Side-chain edits in a nanobody against a Pantoea DUF3658 protein

The target is a DUF3658 domain-containing protein from Pantoea.

Target sequence: MMNFKTVINIDEATCQELILKECNSEWTIVTYIVADVMTATREKFGKMEGDLAIEERLKYLASIGMIEIDDPSQRYGRYNVRLSKTYRTK

Starting nanobody, the first template: EVQLVESGGGLVQPGGSLTLSCAASGFSVGTNDNAWYRQAPGKKRELVAAIFKWGYTVYMDSVKGRFTISRDNAKNSVYLQMNSLRAEDTAVYYCARRLRKGTNSVSWGQGTLVTVSS

Here is the predicted structure of the unmutated complex.
Amino acid sequence: MMNFKTVINIDEATCQELILKECNSEWTIVTYIVADVMTATREKFGKMEGDLAIEERLKYLASIGMIEIDDPSQRYGRYNVRLSKTYRTK
Amino acid sequence: EVQLVESGGGLVQPGGSLTLSCAASGFSVGTNDNAWYRQAPGKKRELVAAIFKWGYTVYMDSVKGRFTISRDNAKNSVYLQMNSLRAEDTAVYYCARRLRKGTNSVSWGQGTLVTVSS
Repeated sequence: MMNFKTVINIDEATCQELILKECNSEWTIVTYIVADVMTATREKFGKMEGDLAIEERLKYLASIGMIEIDDPSQRYGRYNVRLSKTYRTK
Repeated sequence: EVQLVESGGGLVQPGGSLTLSCAASGFSVGTNDNAWYRQAPGKKRELVAAIFKWGYTVYMDSVKGRFTISRDNAKNSVYLQMNSLRAEDTAVYYCARRLRKGTNSVSWGQGTLVTVSS
């Protein structure tokens, strides 16, 4: 199911939880969300994950309906994201 | 009170270079996330580059490899080095401080005009 090209230093479930935690209901440019996750991984675990690795997991979460992407044809830095209505925590 | 004052804009030919400067006061650039945005006539402001509090940088694809964001904590300033300028880089450039994580909310300065024209 999860067959990622990129590697992360923390466990996969924790990374996905952090991505969901840093997203919110407002459209936000993906690079800000990814940077917020990177900051959180450094602060919580002393490990800064790669931006493309986090983006890959973010896109996976979008593919299973947890995150919305406003223009999935756009490259990194060009699209916005928000939590899907079903998965918004607040 | 927070202030961001941009300078260094001007008229330049395609292929030329400019360095934009942003003098910050009321906060420390070294403990904040800072960015450069730009707005061309009739278009929405767009993120050009950002530098996060501990040194991570991001760039929009069209400027990657040509523009470099940096900061100088001692001068409390943020910079945007712009090389290989193109006509499509013509815009008012704004220095910004990110207000809240998880959103696009920023405070900005008054802007500095960059015109790339032959």

All structures and binding effects here come from computation, not experiment.

The first variant puts arginine in place of Tyr56, a binder CDR2 residue that lies against the target's Ala35, Met38 and Asp51 and hydrogen-bonds to that aspartate. The modelled interface deteriorates sharply, and no reliable pose emerges. Arginine could pair with aspartate, but probably cannot replace a ring lying on alanine and methionine.

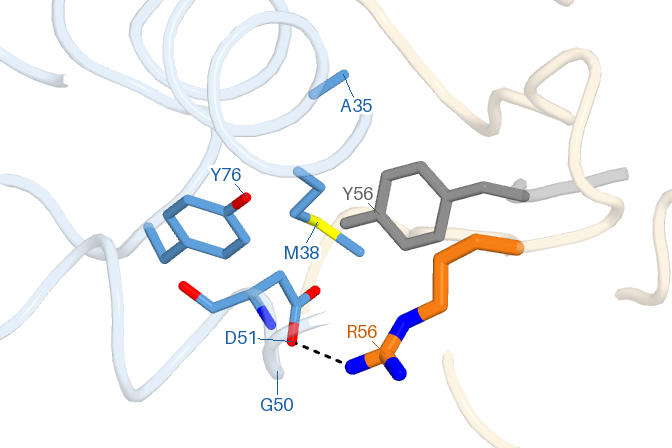
Arginine (orange) in place of Tyr56 (gray), with target Ala35, Met38 and Asp51 (blue). Here and below, any dashes link polar atoms that lie close in one sampled model; the text counts only contacts that most of the models share.

Next comes histidine in place of Phe52, which rests on the target's Tyr32 and Ala35. The predicted effect is negative. The new contacts are uncertain, but a smaller, more polar ring may suit this hydrophobic patch less well.

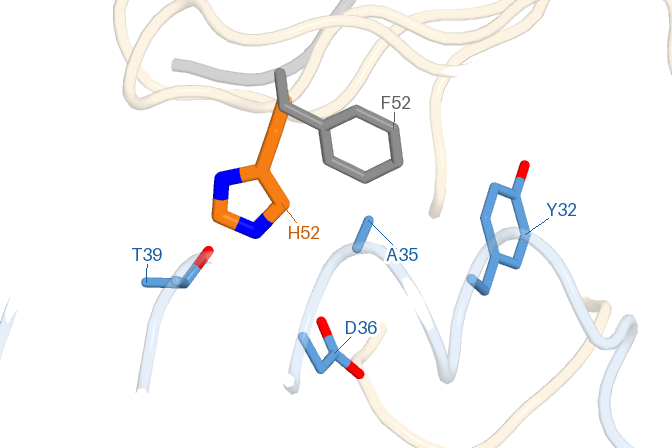
Histidine in place of Phe52, with target Tyr32 and Ala35.

Aspartate in place of the binder's Thr31 alters a CDR1 position with no lasting target contact. In silico, performance is essentially unchanged, and the template stays. The aspartate also makes no steady contact, which may explain the tolerance. Elsewhere, binder Met60 meets target Arg78, and binder Asn104 hydrogen-bonds to target Asn80.

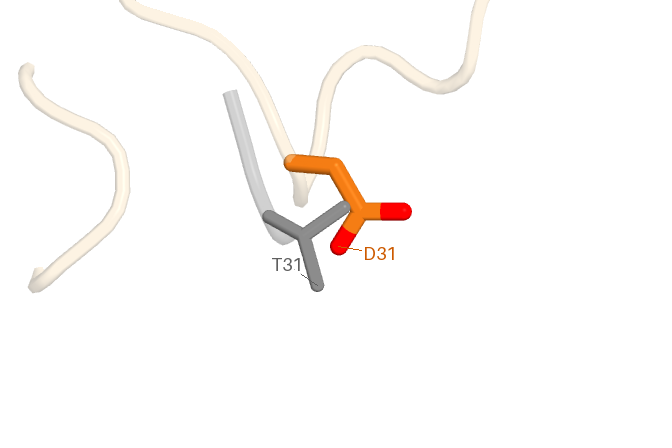
Aspartate in place of binder Thr31, with no target residue near enough to draw.

Tryptophan in place of Tyr56 changes the ring covering the target's Ala35, Met38 and Asp51. This variant underperforms in silico, though less severely than the arginine one. Its pose is unresolved; aromatic character may count for something, while tyrosine's size and hydroxyl fit better.

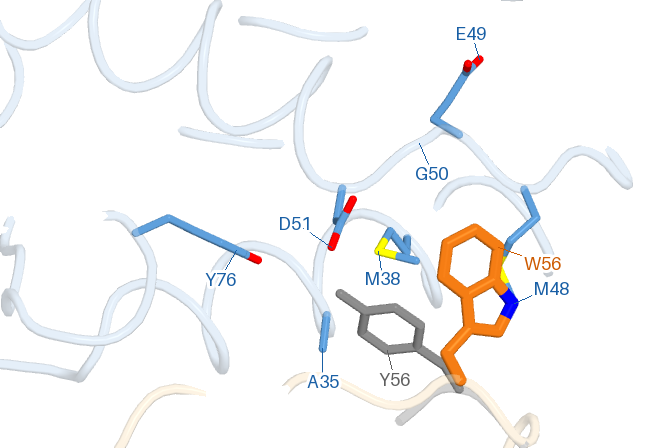
Tryptophan in place of Tyr56, with target Ala35, Met38 and Asp51.

The binder's Trp54 touches the target's Met38, Thr39 and Met48 and hydrogen-bonds to the threonine. With aspartate in place of Trp54, the modelled interaction gets much weaker. The binder cannot be placed with confidence, plausibly because a short, charged group covers methionines poorly.

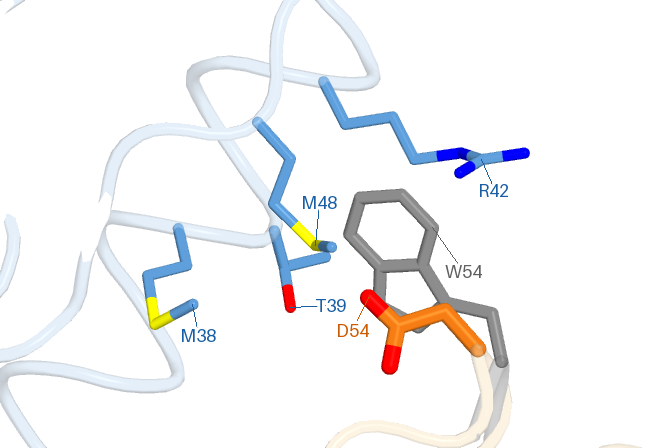
Aspartate in place of Trp54, overlaid on the template's pose, with target Met38, Thr39 and Met48.

Methionine in place of Tyr56 offers a flexible chain where the ring meets the target's Ala35, Met38 and Asp51. The predicted effect is strongly negative. There is no dependable pose, but the result suggests that hydrophobicity alone is insufficient here.

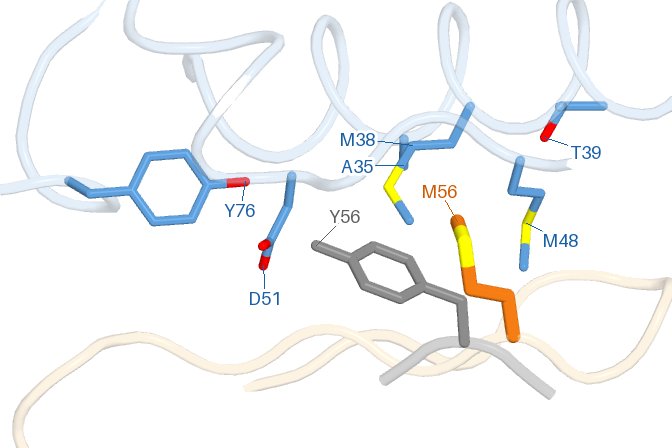
Methionine in place of Tyr56, with target Ala35, Met38 and Asp51.

In the binder's CDR3, Lys101 forms a salt bridge with target Glu22 and leans on target Asp36. Histidine in place of Lys101 is predicted to weaken binding. Its position is uncertain, but histidine is shorter and mostly uncharged, and so probably a poorer partner for these acids.

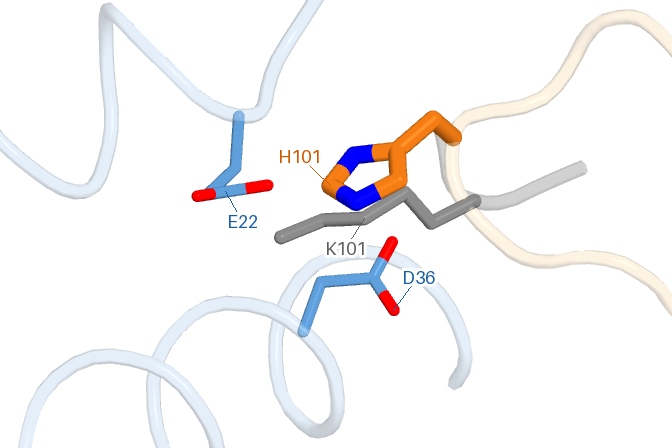
Histidine in place of Lys101, overlaid on the template's pose, with target Glu22 and Asp36.

Another CDR3 edit puts leucine in place of Arg98, which lies against the target's Tyr32 and pairs with its Asp36. The variant underperforms badly in silico and has no well-defined pose. Leucine cannot form the salt bridge, a likely cause.

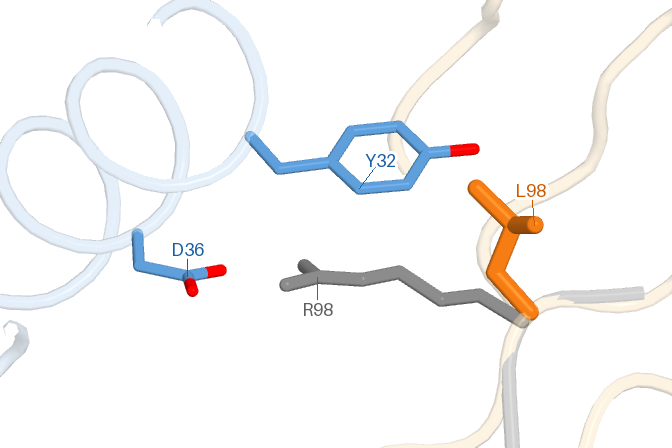
Leucine in place of Arg98, overlaid on the template's pose, with target Tyr32 and Asp36.

Phenylalanine in place of Trp54 shrinks the ring that contacts the target's Met38, Thr39 and Met48. The modelled interface improves, and this variant becomes the template. The new ring touches target Thr39, Arg42 and Met48, giving up Met38 and the hydrogen bond, while binder Glu46 gains a salt bridge to target Arg78. A smaller aromatic ring seems to sit more comfortably here.

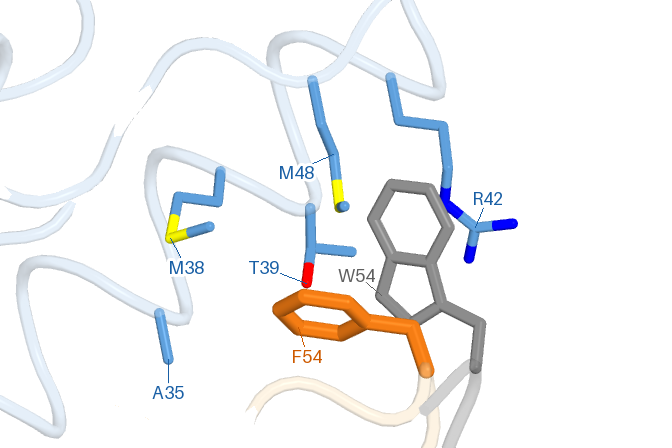
Phenylalanine in place of Trp54, with target Met38, Thr39, Arg42 and Met48.

The next variant has arginine in place of Lys101, the partner of the target's Glu22 and Asp36. The predicted effect is positive, so the edit is carried forward. Arginine keeps both contacts, adds a salt bridge to target Glu43 and hydrogen-bonds to the backbone of Asp36. Its broad guanidinium group probably serves several partners at once. Elsewhere, binder Leu47 gains contact with target Tyr32, and binder Glu46 loses its salt bridge.

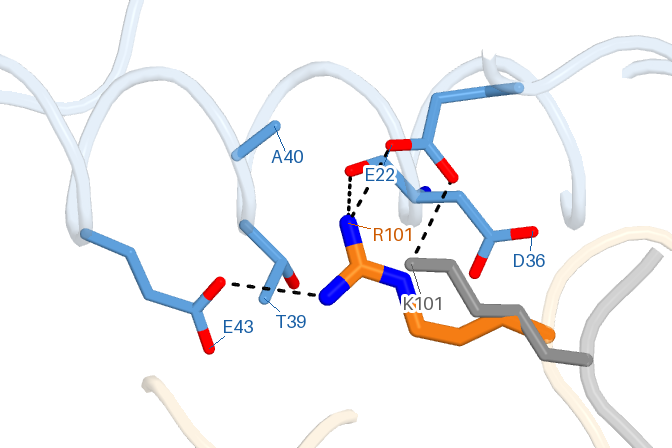
Arginine in place of Lys101, with target Glu22, Asp36 and Glu43.

Asparagine in place of Arg98 brings a neutral, polar group to the position contacting target Tyr32 and Asp36. The modelled interaction gets far weaker. Asparagine hydrogen-bonds to Tyr32, but the salt bridge is gone and the binder shifts. Its Arg100 now touches Asp36, and its Tyr56 leaves target Ala35 and Asp51 for Met48. Together with the leucine result, this suggests that the long, charged arginine anchors the pose.

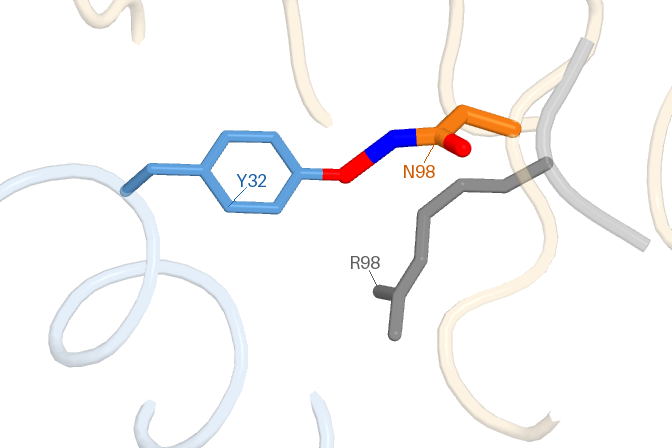
Asparagine in place of Arg98, with the template overlaid on the new pose and target Tyr32 shown.

Tyrosine in place of Phe54 adds a hydroxyl to the ring lying on the target's Thr39, Arg42 and Met48. The variant outperforms the template in silico and replaces it. Tyrosine contacts target Thr39, Arg42 and Glu43, and its hydrogen bond to Glu43 is the likely source of the gain.

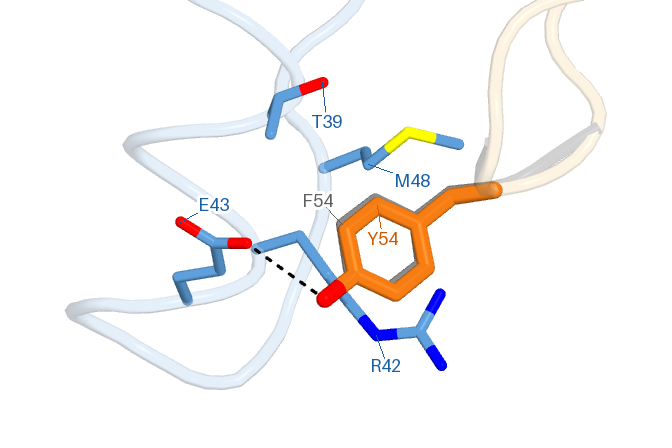
Tyrosine in place of Phe54, with target Thr39, Arg42, Glu43 and Met48.

Three edits now come together: asparagine in place of Tyr54, phenylalanine in place of Tyr56 and leucine in place of Val58. In the template, both tyrosines pack against the target, the first hydrogen-bonding to its Glu43 and the second to its Asp51 and Tyr76. The valine touches target Thr31. The modelled interface deteriorates greatly, leaving no trustworthy pose. Losing one ring and the other's hydroxyl could be responsible, but no single edit can be blamed.

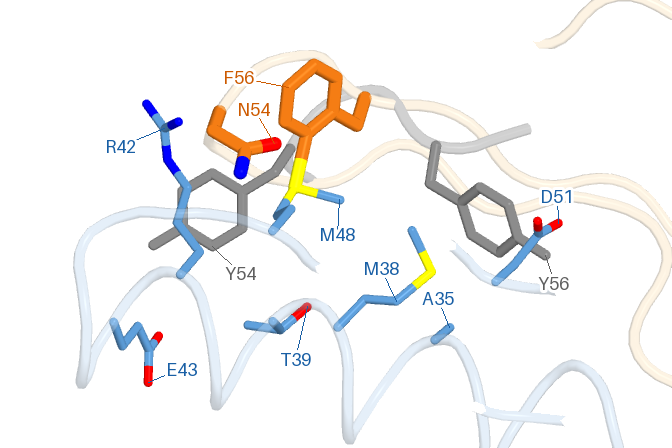
Asparagine in place of Tyr54 and phenylalanine in place of Tyr56, with target Met38, Thr39, Glu43 and Asp51.

Asparagine in place of Tyr56 sets a small amide where the tyrosine covers target Ala35 and Met38 and bonds to Asp51 and Tyr76. This is predicted to weaken binding substantially. Asparagine touches only target Met38 and Met48 and makes neither hydrogen bond. The site appears to need both tyrosine's ring and the reach of its hydroxyl.

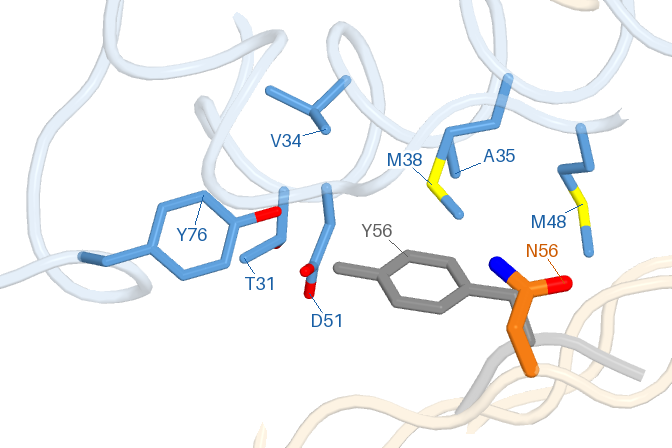
Asparagine in place of Tyr56, with target Met38, Met48, Asp51 and Tyr76.

The binder's Lys53 forms a salt bridge with target Glu43. With threonine in place of Lys53, the predicted effect is large and negative. Threonine merely grazes target Thr39, suggesting that the lost charge pair matters.

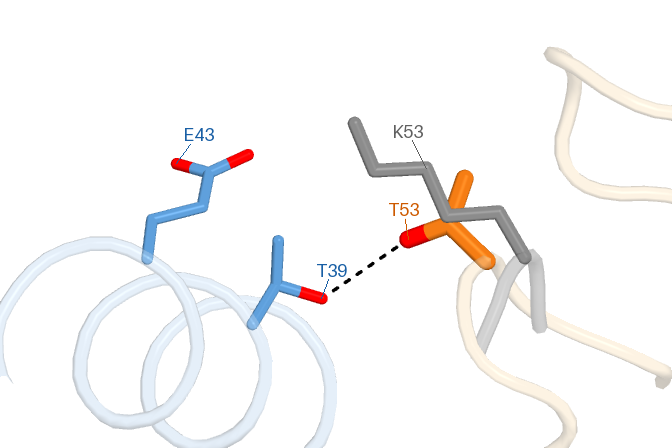
Threonine in place of Lys53, with target Thr39 and Glu43.

Another variant combines aspartate in place of Gly55, serine in place of Val58 and lysine in place of Arg101. The glycine has no steady contact, the valine touches target Thr31, and the arginine engages target Glu22, Asp36 and Glu43. The modelled interaction gets stronger, and all three edits enter the template.

The new aspartate finds no stable partner, the serine only brushes target Thr31 and Tyr76, and the lysine keeps Glu22 and Asp36 but not Glu43. Binder Leu47 and Phe52 now reach target Thr31, and binder Lys53 meets target Thr39, while binder Tyr56 loses its bond to target Tyr76. These contacts do not clearly explain the gain. No edit can be credited alone, particularly as arginine outperforms lysine in silico when compared singly.

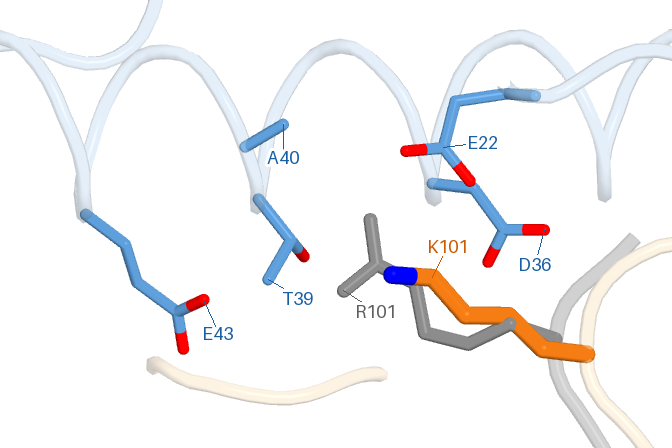
Lysine in place of Arg101, with target Glu22, Asp36 and Glu43.

Leucine in place of Arg98 is tried on this template too, where the arginine still contacts target Tyr32 and Asp36. The modelled interface again deteriorates severely, with no convincing pose. The intervening edits apparently do not make the salt bridge dispensable.

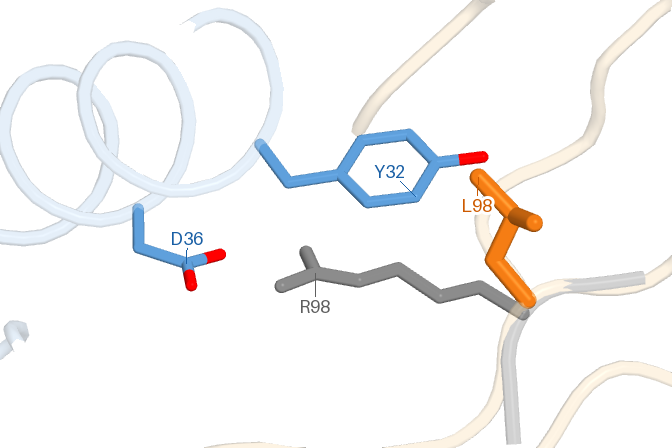
Leucine in place of Arg98, overlaid on the current template's pose, with target Tyr32 and Asp36.

The best design overall has tyrosine in place of Trp54, aspartate in place of Gly55 and serine in place of Val58. It far outperforms the starting nanobody in silico, and its interface is predicted with confidence.

Final sequence: EVQLVESGGGLVQPGGSLTLSCAASGFSVGTNDNAWYRQAPGKKRELVAAIFKYDYTSYMDSVKGRFTISRDNAKNSVYLQMNSLRAEDTAVYYCARRLRKGTNSVSWGQGTLVTVSS

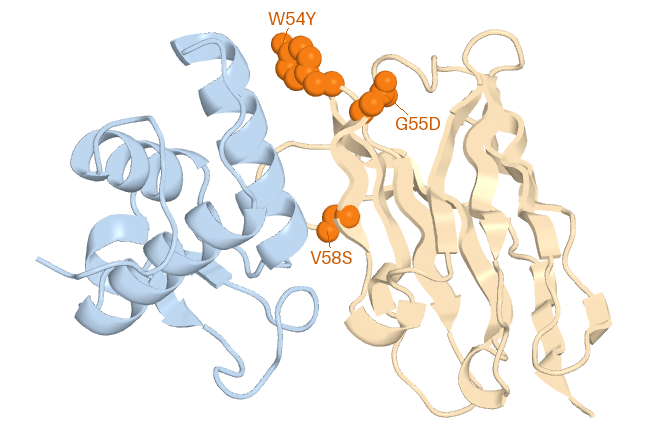
The final complex, with the target pale blue, the binder pale orange and side chains that differ from the start as orange spheres.

Against this target, the predictions favor an aromatic CDR2: Phe52 on the target's Thr31, Tyr32 and Ala35; Tyr54 on its Thr39, Arg42 and Met48, bonded to Glu43; and Tyr56 on its Ala35 and Met38, bonded to Asp51. They also favor long, positive side chains facing the target's acids, with binder Arg98 at Asp36, Lys53 at Glu43, and lysine or arginine at position 101 beside Glu22.

Further modelled contacts, untested by edits, join binder Tyr37 and Leu47 to target Tyr32, binder Asp61 to target Arg75 and Arg78, and binder Gly102 and Asn104 to the target loop around Thr28. Binder position 31 tolerates aspartate, while Asp55 and Ser58 are supported only in combination. The predictions argue against histidine at binder positions 52 and 101, aspartate at 54, every tested replacement of Tyr56, and shorter, neutral side chains at 53 and 98.